Researcher: Which surface of the target does this antibody Fv cover?

Modeller: A mostly helical face of coatomer subunit epsilon from rosids, where a small hydrophobic patch lies among acidic, basic and neutral polar side chains. All structures and outcomes here are computed, not measured.

Researcher: The target sequence is: MPDEVVVLSVFRHALNVQIFIKMHRSDYAERQLRVMQQIDEDHTLTQLANAWLNLAVGGSKIQEAYLIFQDFSEKYPMTGLILNGKADAKDPETLANLVVCSLHLGKSSSRYLSQLKLTHPEHILVKRASSAEDSFERAVQSVA

The starting design is: VH: QVQLVQSGAEVKKPGASVKVSCKASGYNISDRPINWVRQAPGQGLEWMGLIVPIFDYTNYAQKLQGRVTMTTDTSTSTAYMELRSLRSDDTAVYYCARFGHLYSRDYWGQGTLVTVSS VL: DIQMTQSPSSLSASVGDRVTITCKASQNISYRHGWYQQKPGKAPKRLIYSHKPDDSGVPSRFSGSGSGTEFTLTISNLQPEDFATYYCQQYNFLSSTFGQGTKLEIK

Numbering is sequential along each chain. Binder residues are marked heavy or light, and all others belong to the target.

Take heavy P33→K + F55→A + D56→E. In CDR-H1, the proline rests on target L67. In CDR-H2, the phenylalanine covers Q63, Y66, L67 and L105, and the aspartate pairs with K107. What happens to binding?

Modeller: Predicted binding decreases, so the start remains the working design. The binder docks differently, with heavy K33 forming salt bridges to target D40, E41 and D42, while heavy A55 and E56 make no lasting contact. The new charge pairs probably cannot repay the lost packing, though no single substitution can be blamed.

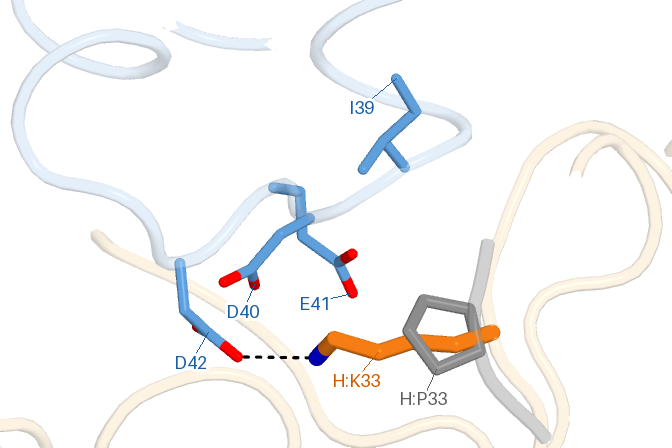
Heavy P33→K near target I39, D40, E41 and D42, with the old binder laid onto the new pose, the old side chain gray, the new orange and target residues blue. These views use one predicted model apiece and draw its polar contacts as dashes; a bond that most other predictions lack is treated as absent in the text.

Researcher: Would heavy D31→K + heavy D56→N + light R32→Q bind more strongly or weakly? Heavy D31 hydrogen-bonds to target Y66 and Y112, touches Q70 and pairs with R111. Heavy D56 pairs with K107, and light R32 with E64.

Modeller: Far more weakly, in the prediction. No reliable pose emerges, so new contacts cannot be read. Each substitution removes or reverses a charge used in a salt bridge, which plausibly accounts for the loss.

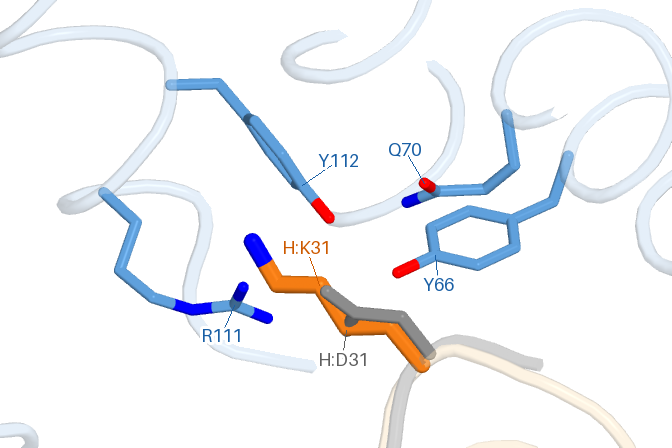
Heavy D31→K laid onto the earlier pose, beside target Y66, Q70, R111 and Y112.

Researcher: Briefly, how does light Y31→K change binding? This CDR-L1 tyrosine lies against target E41, D42 and Q47, and hydrogen-bonds to Q47.

Modeller: It boosts predicted binding, and this variant becomes the working design. The lysine forms a salt bridge with D42. Light R32 turns from E64 to E41 and D42, while light S50 loses its hydrogen bond to D42. Positive charge seems to suit this acidic loop better than an aromatic ring.

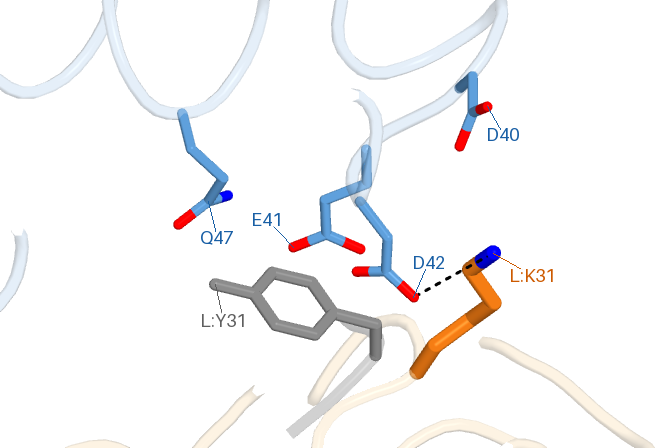
Light Y31→K beside target D40, E41, D42 and Q47.

Researcher: Heavy R32, in CDR-H1, lies along target Q70 and E74, hydrogen-bonds to S73 and the Q70 backbone, and forms a salt bridge with E74. What happens with heavy R32→S?

Modeller: Binding is predicted to fall. The serine holds no steady contact, and light K31 and light R32 both lose their bridges to D42. Serine probably lacks the reach and charge to engage this helix.

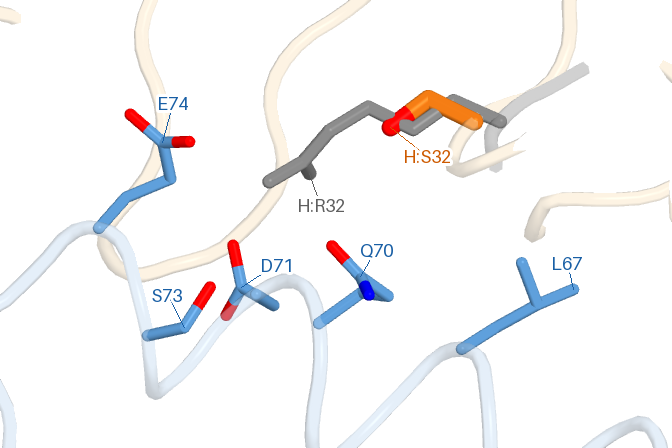
Heavy R32→S beside target L67, Q70, D71, S73 and E74.

Researcher: Is heavy D56→E + light F93→E + light L94→M a stronger or weaker binder? Heavy D56 now only grazes target K107. In CDR-L3, light F93 sits on L67 and I68, and light L94 on L67.

Modeller: Much weaker, as modelled, with no dependable pose. A carboxylate facing the hydrophobic L67 and I68 is a likely cost, since it must shed water without gaining a partner, but the other substitutions may contribute.

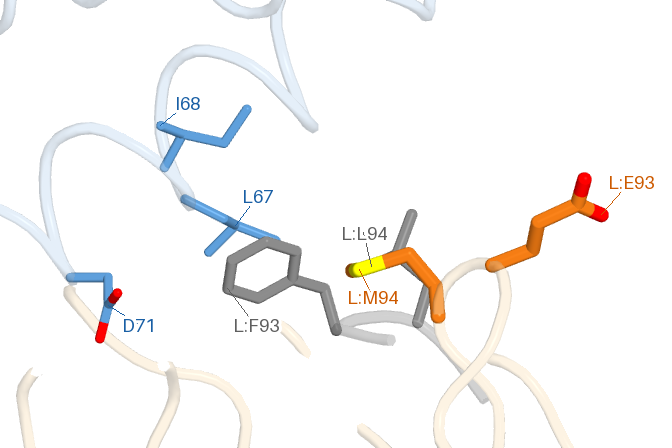
Light F93→E + L94→M laid onto the earlier pose, beside target L67, I68 and D71.

Researcher: How does heavy D31→N + light S50→N + light L94→P alter binding? The aspartate engages target Y66, Q70, R111 and Y112, the CDR-L2 serine brushes D42, and the leucine touches L67.

Modeller: It sharply erodes predicted binding and leaves the binder's placement uncertain. Asparagine keeps aspartate's shape but cannot form the salt bridge to R111, and proline may distort CDR-L3. This variant cannot separate those possibilities.

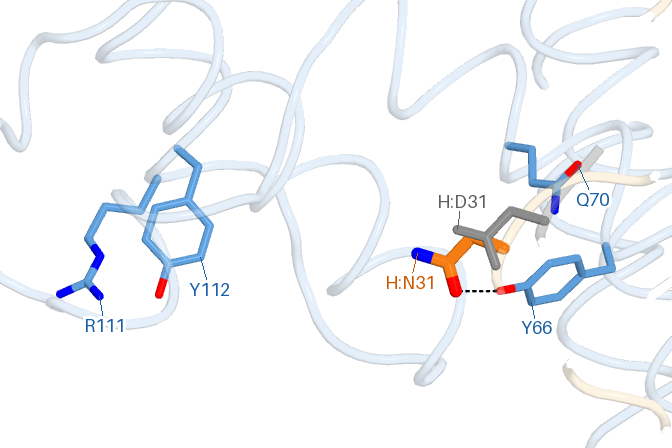
Heavy D31→N with target Y66, Q70, R111 and Y112.

Researcher: Heavy Y103, in CDR-H3, nestles against target D71, F72 and K75. It hydrogen-bonds to T44 and, through its backbone, to D71. What follows from heavy Y103→P?

Modeller: Computed binding decreases. Proline still touches D71 and F72 but loses K75 and both hydrogen bonds, probably because it has neither a polar side chain nor a backbone NH. New links to D71 from heavy R32 and heavy H101 apparently do not compensate.

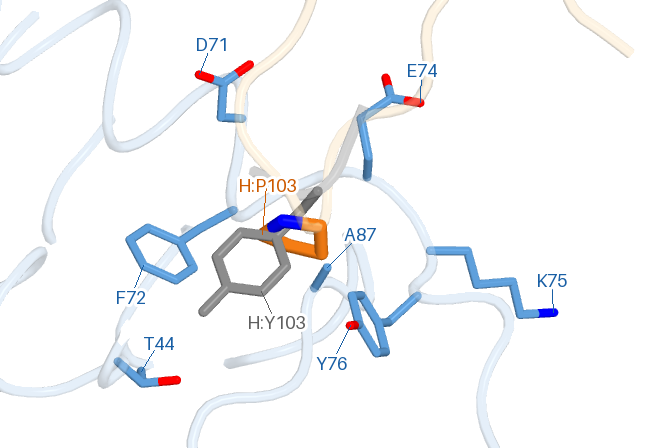
Heavy Y103→P among target T44, D71, F72 and K75.

Researcher: Would heavy D31→S alone be stronger or weaker? It replaces the aspartate that pairs with target R111, hydrogen-bonds to Y66 and Y112, and touches Q70.

Modeller: Far weaker by prediction, and no convincing pose remains. Here the loss traces to this one position. A short, neutral hydroxyl presumably cannot replace a carboxylate that pairs with an arginine while also accepting hydrogen bonds.

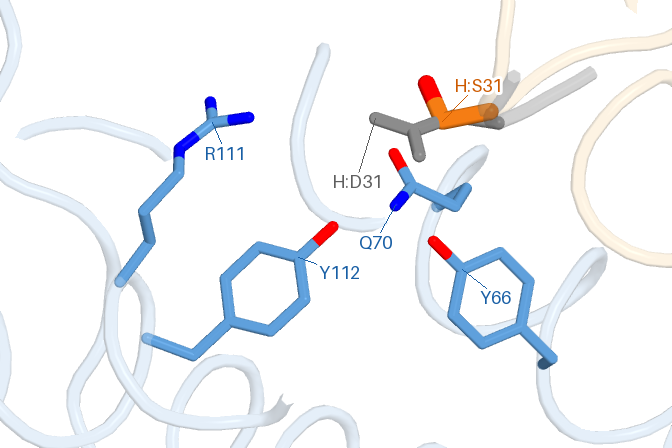
Heavy D31→S with target Y66, Q70, R111 and Y112.

Researcher: What does heavy Y103→V do? The tyrosine again starts in contact with target T44, D71, F72 and K75.

Modeller: It erodes modelled binding. Valine keeps the backbone bond to D71 and contact with D71 and F72, but misses T44 and K75. The light chain also loses salt bridges to E41 and D42. The backbone bond alone therefore seems insufficient, and the side chain's reach or polarity may matter.

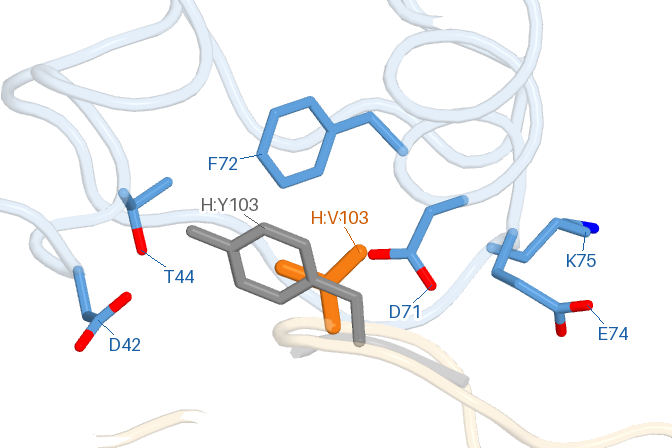
Heavy Y103→V among target T44, D71, F72 and K75.

Researcher: Suppose heavy I54→H + heavy Y103→N + light H33→R goes in. The CDR-H2 isoleucine touches target Y66 and K107, the tyrosine has the contacts just described, and the CDR-L1 histidine has no stable partner on the target. What happens?

Modeller: Predicted binding increases, and this becomes the working design, with light K31 retained. Heavy H54 keeps the isoleucine's contacts and adds a hydrogen bond to S102. Heavy N103 keeps the tyrosine's packing and backbone bond, and its side chain bonds to Q47 and D71 instead of T44. Light R33 makes no steady contact. Elsewhere, heavy D31 trades its bond to Y66 for one to Q70, and heavy R32 gains a bridge to D71. Adding hydrogen bonds while preserving packing may explain the gain, but no substitution earns the credit alone.

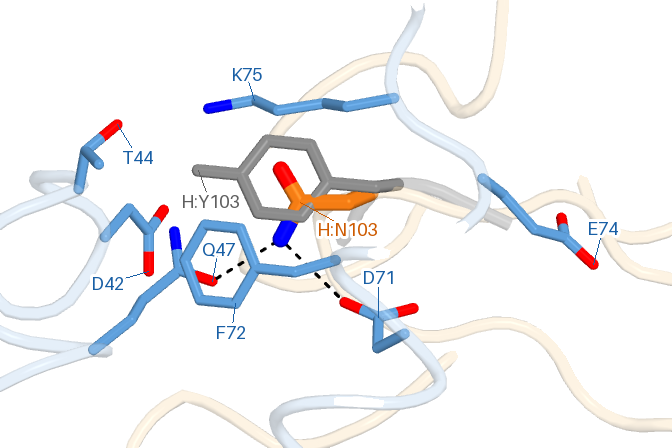
Heavy Y103→N among target T44, Q47, D71, F72 and K75.

Researcher: Light F93 still covers target L67 and I68. Would you call light F93→N stronger or weaker?

Modeller: Much weaker, as computed. Asparagine touches only L67. In CDR-H3, heavy N103 loses its Q47 bond and its backbone bond to D71, and heavy L102 leaves D42. The ring likely shields the hydrophobic patch and helps keep CDR-H3 seated.

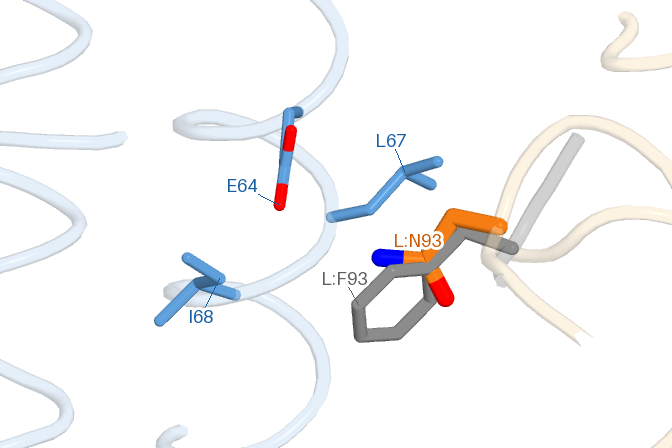
Light F93→N beside target E64, L67 and I68.

Researcher: How does heavy D31→H + Y57→F + N103→A affect binding? The aspartate holds target Q70, R111 and Y112, the CDR-H2 tyrosine skims Q63, and the asparagine engages Q47, D71, F72 and K75.

Modeller: It severely erodes predicted binding, with no trustworthy pose to inspect. Losing the carboxylate could be enough, judging by heavy D31→S, although alanine also removes the asparagine's side-chain hydrogen bonds.

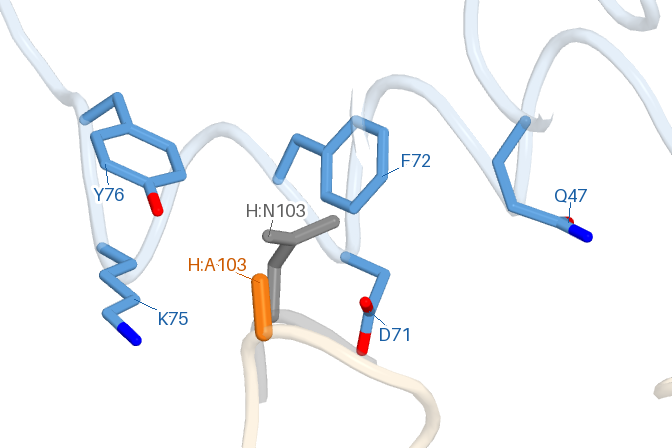
Heavy N103→A among target Q47, D71, F72, K75 and Y76.

Researcher: Heavy H54 lies against target Y66 and K107 and hydrogen-bonds to S102. What happens with heavy H54→Y?

Modeller: Binding is expected to decrease. Tyrosine keeps those contacts, reaches L105 and Y112, and bonds to the S108 backbone, so its own contacts do not explain the result. Heavy D31 loses its Q70 bond and light K31 its D42 bridge, so the larger ring may shift the fit elsewhere.

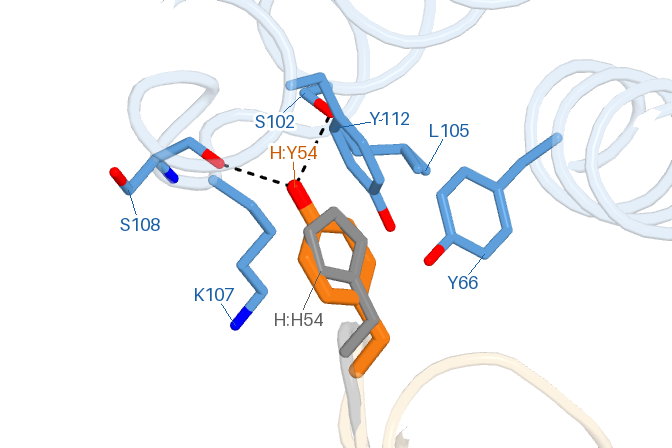
Heavy H54→Y among target Y66, S102, L105, K107, S108 and Y112.

Researcher: Heavy F55 spans target Q63, Y66, L67 and L105. Is heavy F55→M stronger or weaker?

Modeller: Neither. Predicted binding is comparable, and the working design keeps phenylalanine. Methionine loses L105 but still covers Q63, Y66 and L67, which suggests that nonpolar bulk matters more here than aromaticity.

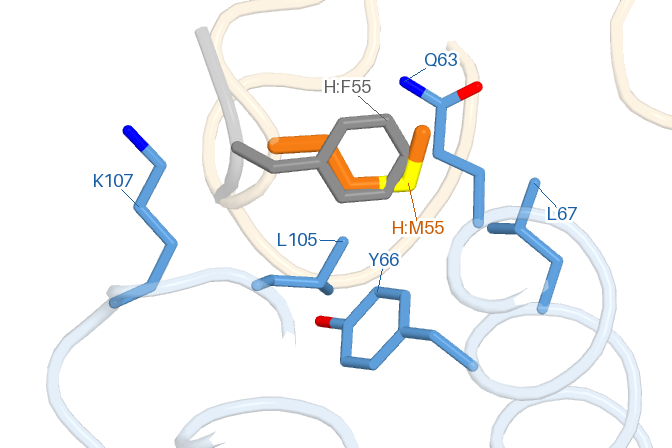
Heavy F55→M against target Q63, Y66, L67 and L105.

Researcher: What does light F93→Y do to binding, adding a hydroxyl to the ring on target L67 and I68?

Modeller: It lowers computed binding. Tyrosine keeps both contacts and also meets D71, but light S30 loses its hydrogen bond to E41 and light K31 its bridge to D42. Accommodating the hydroxyl may nudge the light chain away from the acidic loop.

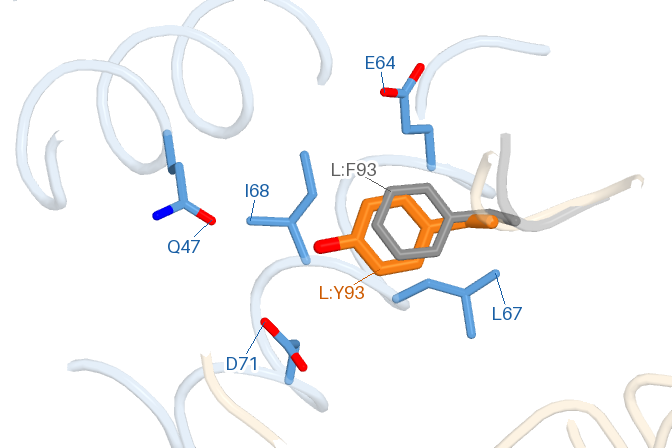
Light F93→Y beside target L67, I68 and D71.

Researcher: What happens if heavy F55→S replaces the ring lying over target Q63, Y66, L67 and L105?

Modeller: Predicted binding drops steeply. Serine makes only a hydrogen bond to Q63. Heavy V52 picks up Q63 and L67, and heavy Y57 meets Q63, but these neighbours apparently cannot replace the hydrophobic cover that phenylalanine or methionine provides.

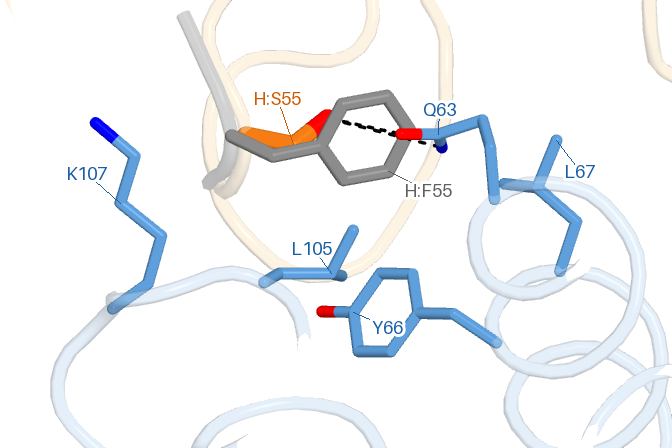
Heavy F55→S beside target Q63, Y66, L67 and L105.

Researcher: Light R32 now makes only glancing contact with target E41 and N50. Would light R32→K be stronger or weaker?

Modeller: Neither, as modelled, so arginine stays. The lysine pairs with E64 while light K31 loses its bridge to D42, and the two changes may roughly cancel.

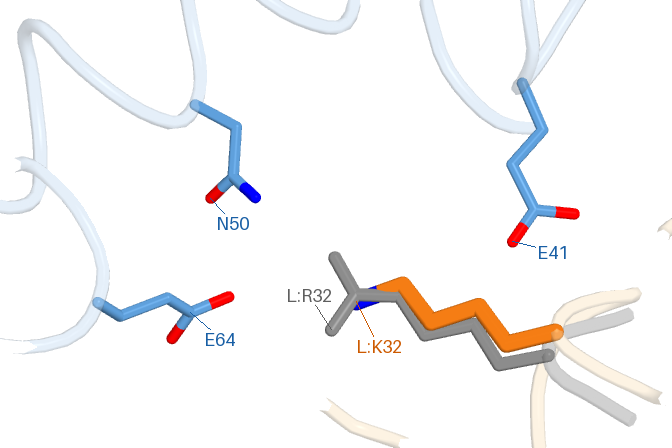
Light R32→K near target E41, N50 and E64.

Researcher: Which design is best overall?

Modeller: The one carrying heavy I54→H + heavy Y103→N + light Y31→K + light H33→R. It is predicted to bind far better than the start, with moderate confidence in the modelled interface.

Its sequence is: VH: QVQLVQSGAEVKKPGASVKVSCKASGYNISDRPINWVRQAPGQGLEWMGLIVPHFDYTNYAQKLQGRVTMTTDTSTSTAYMELRSLRSDDTAVYYCARFGHLNSRDYWGQGTLVTVSS VL: DIQMTQSPSSLSASVGDRVTITCKASQNISKRRGWYQQKPGKAPKRLIYSHKPDDSGVPSRFSGSGSGTEFTLTISNLQPEDFATYYCQQYNFLSSTFGQGTKLEIK

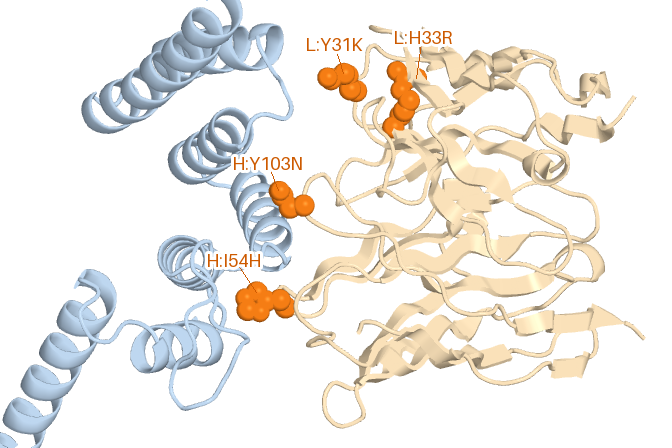
The whole final complex, with the target pale blue, the binder pale orange and side chains that differ from the start as orange spheres.

Researcher: So what does this target want from a binder?

Modeller: The predictions favor hydrophobic cover around target L67, flanked by matched charges. That means phenylalanine or methionine at heavy 55 and phenylalanine at light 93. Small polar residues are very costly at both, and even tyrosine is disfavored at light 93.

They favor aspartate at heavy 31, facing target R111 and Y112. Every variant that replaces it loses a reliable pose, though only serine appears alone. Arginine at heavy 32 suits D71 and E74, and lysine at light 31 suits the acidic loop at E41 and D42. Light 32 accepts arginine or lysine.

At heavy 103, they lean toward a side chain that both packs and hydrogen-bonds, such as asparagine or tyrosine, and away from proline or valine. Heavy N103, heavy H54 and light R33 arrive together, so their separate gains are unknown. At heavy 54, histidine is favored over tyrosine despite touching less of the target, so extra local contacts seem best avoided when they cost polar links elsewhere.